Biochemist: What surface does this minibinder cover on its target, an FCD domain-containing protein from Paracoccus? Here are the sequences.

Target: MTSDPKTLLDLFEALAEIEALCATLAAQRARASDLRRLEDALRRMEVAAPPEYPQLNLDFHDRVCRMSRNGELARLACGLRHRLAPLRHVQLAHADRQERSMREHQALVDAIGVRDGPLAGSIMRAHQRIAMREVLFLHEPSAV

Starting binder: MDEFYKEYYGEYGASPKVVAEFLEARREFAIAYAKDDAEGIKKSYEKAAELYKKNGQLDFIKNFLSGRIYILEEFGIDTSEFKKLLE

Predicted complex (target, then binder):
Amino acid sequence: MTSDPKTLLDLFEALAEIEALCATLAAQRARASDLRRLEDALRRMEVAAPPEYPQLNLDFHDRVCRMSRNGELARLACGLRHRLAPLRHVQLAHADRQERSMREHQALVDAIGVRDGPLAGSIMRAHQRIAMREVLFLHEPSAV
Amino acid sequence: MDEFYKEYYGEYGASPKVVAEFLEARREFAIAYAKDDAEGIKKSYEKAAELYKKNGQLDFIKNFLSGRIYILEEFGIDTSEFKKLLE
């Protein structure tokens, strides 16, 4: 897997759509305690040391997807996310990306907090598409 | 007010009207962000800041404002008055 651009595009597309659906459902189905825990997770990411951020990012996305209250969707998203995790860890090592990622996560939590499913899905999809473009840029053969 | 919002915001002592106004500002902020709309980001943030000032500086509004001030900075918006408000 992993270095073929077509496979990476397919994998990111699948993840983007499934996580967008998970975010949509999370906004519609989250309980108050779910949102409190999501807000807590976001605060931990905000203050995380840079090496901690990539794992906290995985945990944050898993929580959003479990908040969809659809275990099958959460399981599919988890599998896809972990297949991409090694490349995402490299991409997320940059402080600039961590700052942009936090901004994107904040907006997602706002959409979930106001229970706007379509907005939450749209924000998640855009978030994943930004990640895809950045990973593909890093994965291109030689910029030298 | 939706039972979800009563459960989430009820411990803060805010009236249903204040919660509804805050939720509208929060939604507007997320929409503006999704569109890269700096003016919308500023206006929605200002709406939440006014609610904060007028309603006893409620903690959940403070948390919203404090947690998102860096977004304003990323869009080049002057945050000096908001930082004073949040001190």
């Amino acid at each position: 897997m992993t270095s073929d651009p077509k496979t990476l595009l397919d994998l990111f597309e699948a993840l983007a759509e499934i996580e967008a659906l998970c975010a949509t459902l999370a906004a519609q189905r989250a309980r108050a305690s779910d949102l409190r825990r999501l807000e807590d997770a976001l605060r931990r990411m905000e203050v995380a040391a840079p090496p901690e951020y990539p794992q906290l990012n995985l945990d944050f996305h898993d929580r959003v997807c479990r908040m969809s209250r659809n275990g099958e969707l959460a399981r599919l998203a988890c599998g896809l996310r972990h297949r991409l995790a090694p490349l995402r860890h490299v991409q997320l090592a940059h402080a600039d990306r961590q700052e942009r990622s936090m901004r994107e996560h904040q907006a997602l939590v706002d959409a979930i907090g106001v229970r706007d499913g379509p907005l939450a899905g749209s924000i998640m999809r855009a978030h994943q598409r930004i990640a895809m473009r950045e990973v593909l840029f890093l994965h291109e053969p030689s910029a030298v | 007010m939706d039972e979800f919002y009563k459960e989430y915001y009820g411990e803060y002592g805010a009236s249903p009207k204040v919660v509804a106004e805050f939720l509208e500002a929060r939604r507007e902020f997320a929409i503006a962000y999704a569109k890269d709309d700096a003016e919308g980001i500023k206006k929605s943030y200002e709406k939440a800041a006014e609610l904060y000032k007028k309603n006893g500086q409620l903690d959940f509004i403070k948390n919203f404002l404090s947690g998102r001030i860096y977004i304003l900075e990323e869009f080049g918006i002057d945050t000096s008055e908001f930082k004073k408000l949040l001190e």

Structural biologist: It covers a mostly helical patch with adjoining loops, where small hydrophobic side chains lie among charged ones. The binder meets it with helices 1, 2 and 4. All structures and binding outcomes here are computed, and none has been measured. We compare each variant with the baseline, the best design so far.

Biochemist: Take Y8F+A30V+Y70F. Binder Tyr8 lies against target Ala32, Leu35 and Arg36, hydrogen bonding to Glu39 and, through its backbone, Arg36. Binder Ala30 grazes target Ala107, Asp110, Ala111, Leu119 and Ile123. Binder Tyr70 touches target Arg103 and hydrogen bonds to the Met102 backbone. Might this variant be expected to bind more poorly?

Structural biologist: Yes, much poorer binding is expected, with no reliable pose. Losing two hydroxyls could cost hydrogen bonds, but the three changes cannot be separated here.

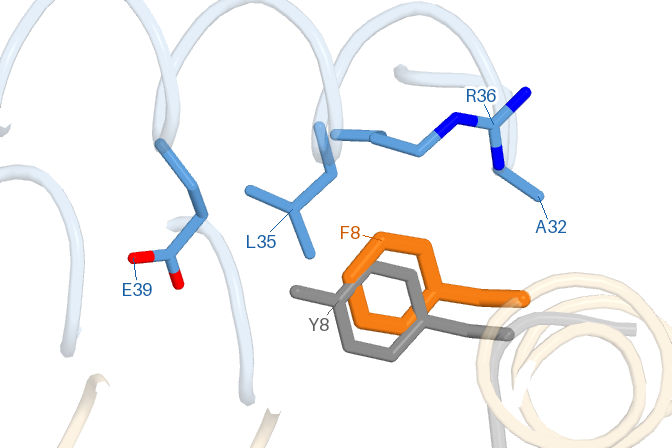
Y8F beside target Ala32, Leu35, Arg36 and Glu39, with the old side chain gray, the new one orange and target residues blue. Here and below, any dashes link polar atoms that lie close in one sampled model; some don't hold up in repeat predictions, and the text doesn't count them.

Biochemist: Binder Phe4 nestles among target Ala30, Arg31, Ala32, Leu35 and Arg115. Binder Tyr5 touches target Arg115 and hydrogen bonds to the Val114 backbone, while binder Phe64 brushes Asp110. Does F4Q+Y5E+F64Y weaken or strengthen the grip?

Structural biologist: It weakens the predicted grip greatly, leaving no convincing complex. Replacing two neighboring rings with polar side chains plausibly strips helix 1 of packing, though F64Y may contribute.

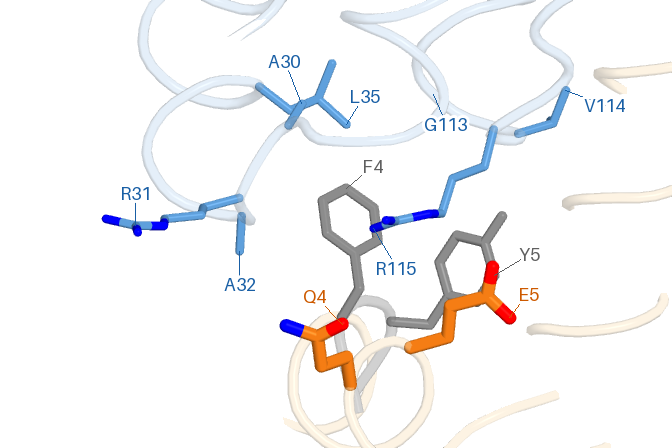
F4Q and Y5E laid onto the earlier design's pose, near target Ala30, Arg31, Ala32, Leu35, Val114 and Arg115.

Biochemist: Binder Ile31 touches target Leu119, Tyr70 meets target Met102 and Arg103, and binder Ile77, in a loop, has no lasting contact. Would I31L+Y70F+I77V be worth keeping?

Structural biologist: No, predicted binding declines steeply and the placement becomes uncertain. Both variants containing Y70F fare badly, but neither isolates it.

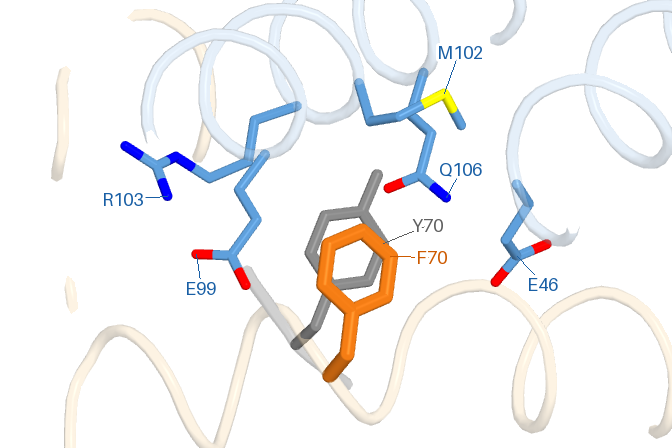
Y70F with target Glu46, Glu99, Met102, Arg103 and Gln106.

Biochemist: In helix 4, binder Phe64 skims target Asp110, binder Arg68 forms a salt bridge with Asp110 and touches Gln106, and binder Ile71 rests on Arg103. What's the effect of F64Y+R68K+I71V?

Structural biologist: Negative, and strongly so in the prediction. No dependable pose emerges. Lysine and valine are shorter than the residues they replace, so lost reach is one possibility.

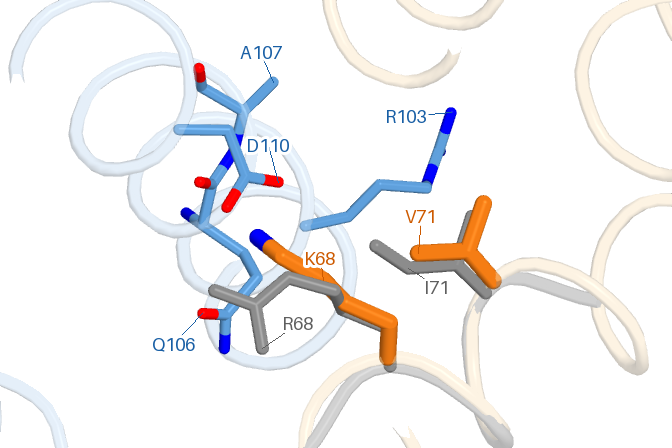
R68K and I71V laid onto the earlier design's pose, beside target Arg103, Gln106, Ala107 and Asp110.

Biochemist: Binder Arg26, in helix 2, forms salt bridges with target Glu39 and Asp110 and lies against Asp110 and Val114. What would you expect from R26V?

Structural biologist: Expect much weaker binding, with no trustworthy pose. Valine cannot form either salt bridge, and in this baseline that loss apparently goes uncompensated.

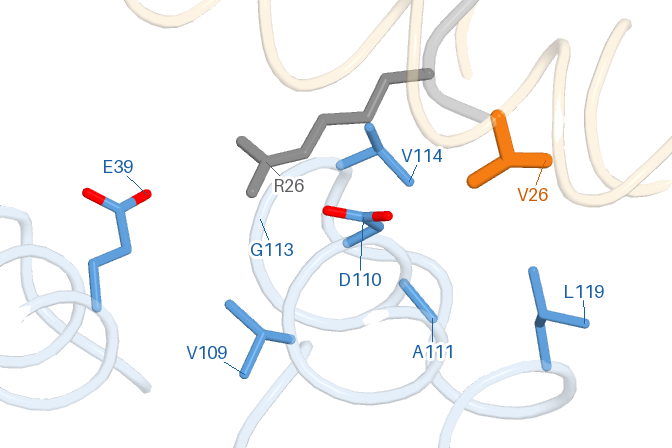
R26V with target Glu39, Asp110, Val114 and their neighbors.

Biochemist: Binder Tyr45, in helix 3, makes no persistent contact with the target. Characterize the outcome of Y45A.

Structural biologist: Impaired binding is predicted, though less severely than for the preceding variants. Alanine makes no persistent contact either, so the interface doesn't explain it. The ring might support the binder's own fold.

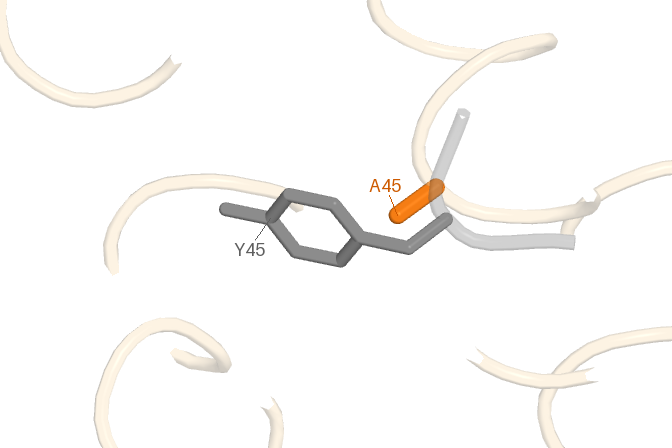
Y45A, with no target residue close enough to be drawn.

Biochemist: Binder Tyr8 sits by target Ala32, Leu35, Arg36 and Glu39. Binder Glu11 pairs with target Arg36, and binder Arg68 with Asp110. Might Y8M+E11D+R68Q be expected to bind more poorly?

Structural biologist: Yes, far more poorly, and the binder cannot be placed with confidence. Methionine lacks the hydroxyl, aspartate has less reach and glutamine has no charge, so three polar links could suffer together.

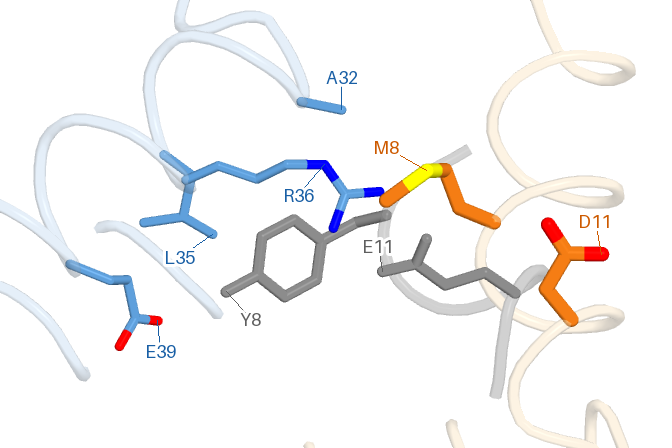
Y8M and E11D laid onto the earlier design's pose, near target Ala32, Leu35, Arg36 and Glu39.

Biochemist: Binder Phe4 and Tyr8 share target Ala32 and Leu35, while binder Tyr70 meets Met102 and Arg103. Does F4R+Y8M+Y70L weaken or strengthen the grip?

Structural biologist: It weakens it sharply in the prediction, and no clear pose remains. Three rings disappear, and a positive charge arrives near target Arg31 and Arg115. Either could matter.

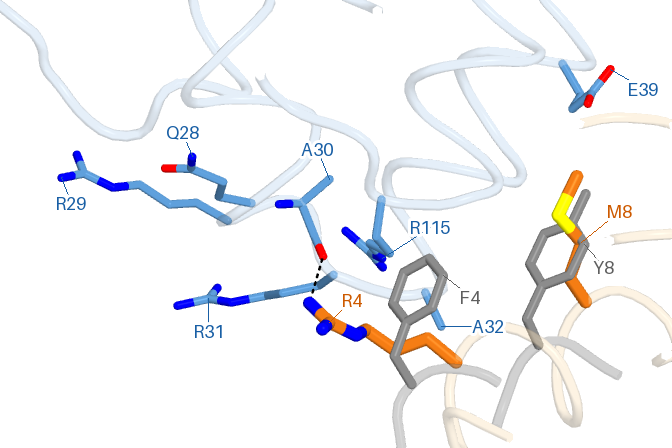
F4R and Y8M with target Ala30, Arg31, Ala32, Glu39 and Arg115 among the residues drawn.

Biochemist: Binder Tyr8 offers its ring to target Ala32, Leu35 and Arg36, and its hydroxyl to Glu39. Would Y8F alone be worth keeping?

Structural biologist: No, predicted binding falls heavily, without a credible pose. Only the hydroxyl is removed, which suggests that its hydrogen bond to Glu39 matters. This change could account for the first variant's result without help from the other two.

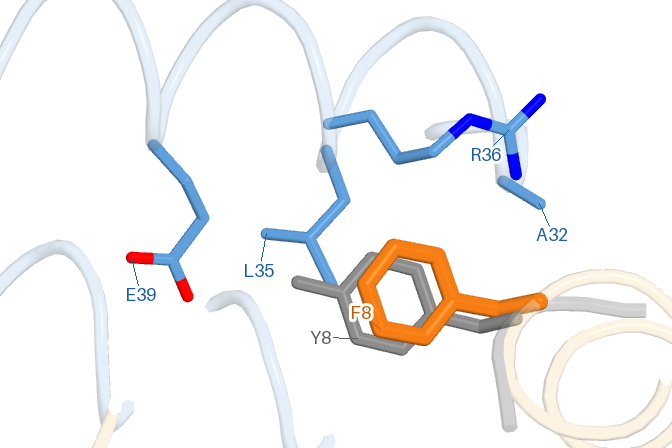
Y8F with target Ala32, Leu35, Arg36 and Glu39.

Biochemist: Binder Tyr5 hydrogen bonds to the backbone of target Val114 and leans on Arg115. What's the effect of Y5P?

Structural biologist: Negative, by a wide predicted margin, with the pose unresolved. Proline offers neither the aromatic surface nor the hydroxyl, and it may also distort helix 1.

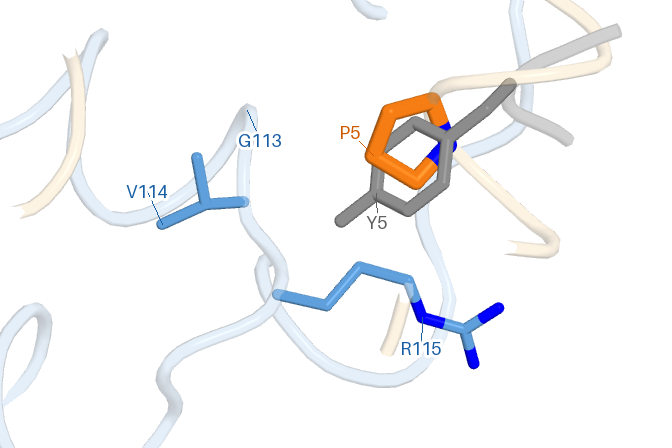
Y5P beside target Gly113, Val114 and Arg115.

Biochemist: Binder Arg68 runs along target Gln106 and pairs with Asp110. What would you expect from R68K alone?

Structural biologist: Expect far weaker binding and no settled pose. Lysine keeps the charge, so I infer that arginine's length or its flat guanidinium group, which can donate several hydrogen bonds, is what suits Asp110.

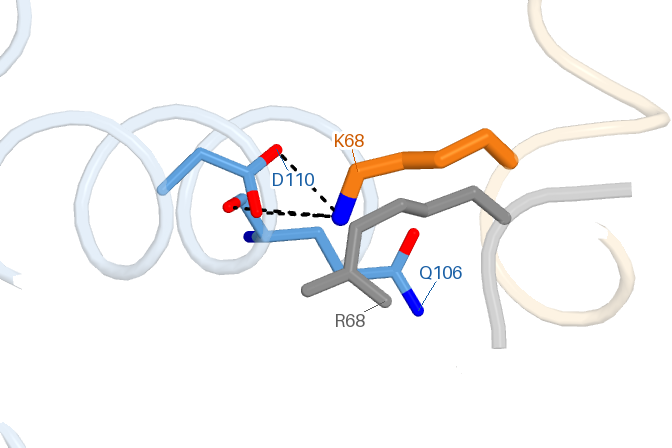
R68K with target Gln106 and Asp110.

Biochemist: Binder Phe4 contacts target Ala30, Arg31, Ala32, Leu35 and Arg115. Characterize the outcome of F4L.

Structural biologist: Greatly impaired binding is predicted. Leucine still reaches target Ala32, Leu35 and Arg115, but loses Ala30 and Arg31. Binder Tyr5 lets go of Val114 and Arg115, and binder Glu7 loses its backbone hydrogen bond to target Arg36.

New links appear elsewhere: binder Tyr33 to the target Arg103 backbone, the binder Gly67 backbone to target Arg43, and binder Arg68 to target Glu39. They evidently don't compensate. The larger ring probably helps seat helix 1.

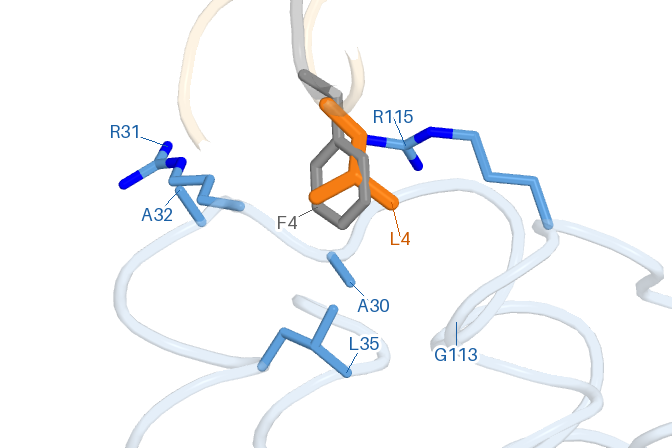
F4L among target Ala30, Arg31, Ala32, Leu35, Gly113 and Arg115.

Biochemist: Binder Glu7 touches target Ala32 and makes that backbone hydrogen bond to Arg36. Might E7Y be expected to bind more poorly?

Structural biologist: Yes, much poorer binding is expected, with no believable pose. Tyrosine could make the same backbone bond, so its bulk, or the loss of negative charge near Arg36, may be responsible.

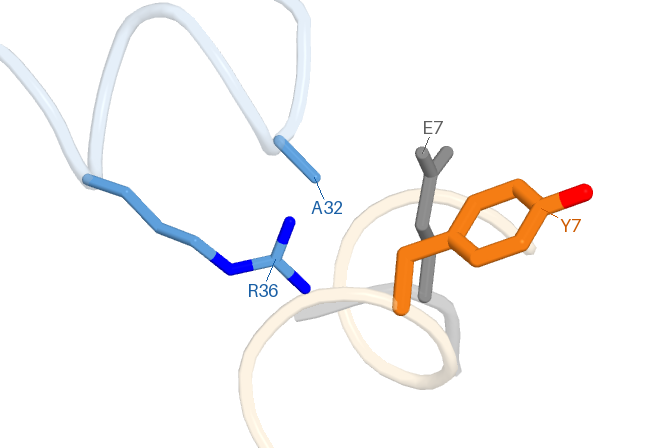
E7Y beside target Ala32 and Arg36.

Biochemist: Binder Phe4 lies by target Ala32 and Leu35, binder Ala30 lightly touches the patch around Ala107 and Leu119, and binder Arg68 pairs with Asp110. Does F4D+A30S+R68N weaken or strengthen the grip?

Structural biologist: It weakens the modelled grip drastically, and no firm placement survives. Positions 4 and 68 have each proved sensitive alone, so this says little about serine at 30.

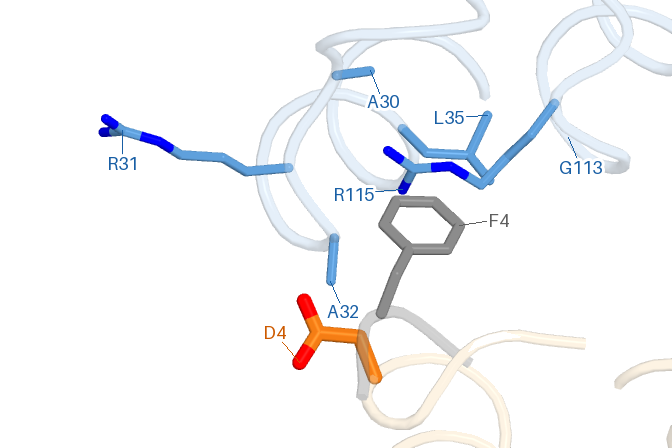
F4D laid onto the earlier design's pose, near target Ala30, Arg31, Ala32, Leu35 and Arg115.

Biochemist: Binder Phe29, in helix 2, only brushes target Asp110. Would F29E be worth keeping?

Structural biologist: No, predicted binding drops a long way, leaving the pose in doubt. So slight a contact hardly explains that. Glutamate might repel Asp110, or the ring might be needed inside the binder.

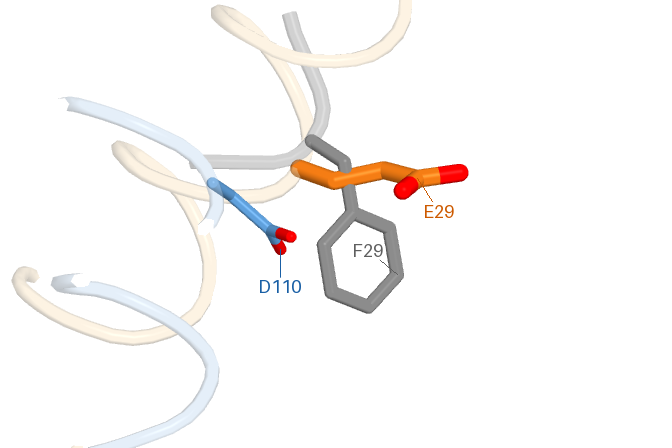
F29E near target Asp110.

Biochemist: Binder Tyr33 lies against target Arg103 and Ala107. What's the effect of Y33F?

Structural biologist: Negative, with a large predicted loss and no reliable pose. The hydroxyl has no evident hydrogen bond to the target in the baseline, so the contacts leave this unexplained. The baseline is still the starting design.

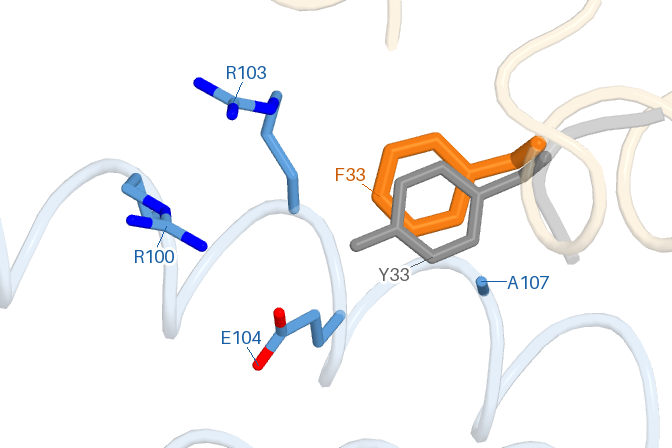
Y33F with target Arg100, Arg103, Glu104 and Ala107.

Biochemist: Binder Arg26 bridges target Glu39 and Asp110 and touches Val114. Binder Glu74 rests on target Arg103, close to Glu99, and binder Ile77 has no lasting contact. What would you expect from R26V+E74A+I77V?

Structural biologist: Expect much stronger binding. This becomes the baseline, with all three changes carried forward. Binder Val26 gives up the salt bridges but still sits against target Asp110 and Val114. Binder Ala74 keeps the Arg103 contact without placing a negative charge near Glu99, and Val77 stays clear of the target.

Relief of that repulsion is a plausible reason, but E74A and I77V are never tested alone. Since R26V by itself fares so badly, its effect evidently depends on the accompanying changes.

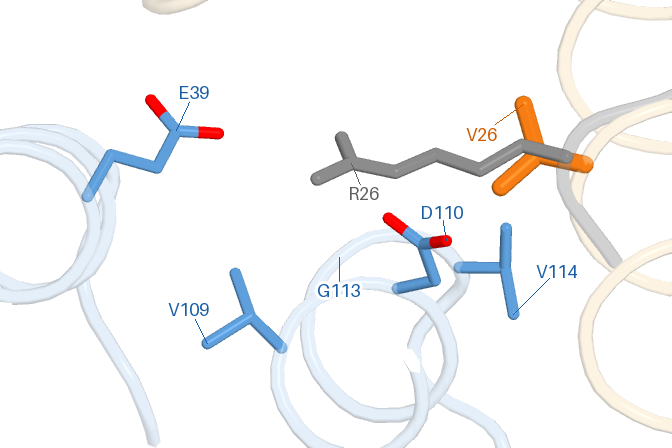
R26V with target Glu39, Val109, Asp110, Gly113 and Val114.

Biochemist: Binder Ala30 starts out only grazing target Ala107, Asp110, Ala111, Leu119 and Ile123. Characterize the outcome of A30V on this baseline.

Structural biologist: Improved binding is predicted, a clear though smaller gain, and the change is kept. Binder Val30 now presses against target Ala107, Asp110, Leu119 and Ile123. Its two extra methyl groups probably fill a mostly hydrophobic space that alanine leaves open. Its earlier appearance includes Y8F, which is damaging on its own.

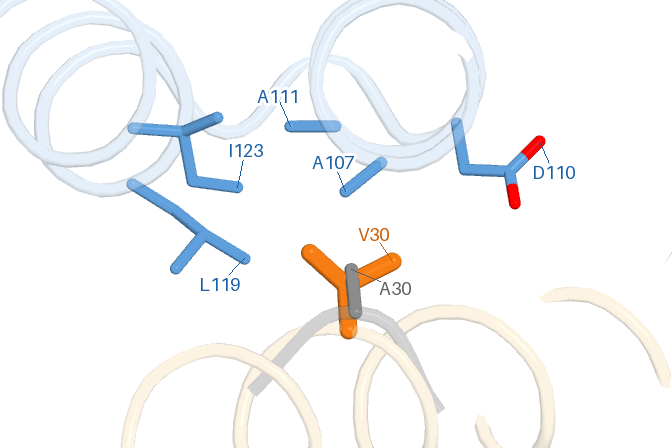
A30V among target Ala107, Asp110, Ala111, Leu119 and Ile123.

Biochemist: Which design is best overall?

Structural biologist: The one carrying R26V+A30V+E74A+I77V. It is predicted to bind far better than the start, with a confidently modelled interface.

Final binder: MDEFYKEYYGEYGASPKVVAEFLEAVREFVIAYAKDDAEGIKKSYEKAAELYKKNGQLDFIKNFLSGRIYILEAFGVDTSEFKKLLE

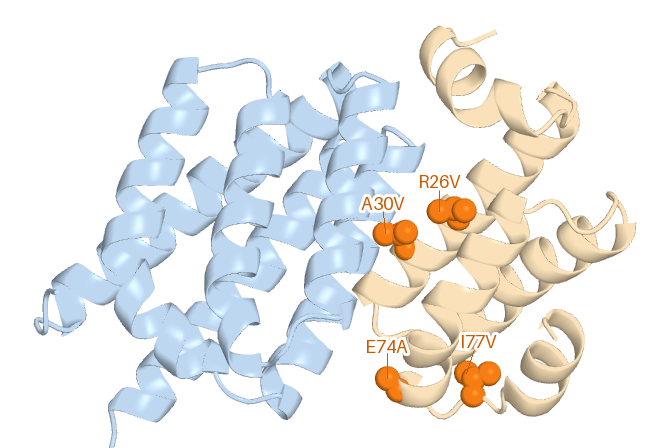
The whole final complex, with the target pale blue, the binder pale orange and side chains that differ from the start as orange spheres.

Biochemist: What does this target want from a binder?

Structural biologist: In binder helix 1, the predictions favor Phe4 against the target's Ala30 to Leu35 stretch, Tyr5 at the Gly113 to Arg115 segment, Glu7 beside Ala32 and Arg36, and Tyr8 with its hydroxyl on Glu39.

In helix 2, they favor valine at 30 against target Ala107, Leu119 and Ile123, tyrosine at 33 and phenylalanine at 29. Binder Leu23, Val26 and Arg27 cover target Val114, Arg27 pairs with Asp116, and Ile31 touches Leu119. Valine at 26 is supported only alongside E74A+I77V.

In helix 4, they favor arginine at 68 for target Asp110, with Ile71 and a small, neutral residue at 74 against Arg103.

They argue against shrinking the ring at 4, putting proline at 5 or tyrosine at 7, dropping the hydroxyl at 8 or 33, using lysine at 68, or trimming Tyr45 to alanine. Acidic binder side chains close to target Glu99 or Asp110 are probably best avoided too.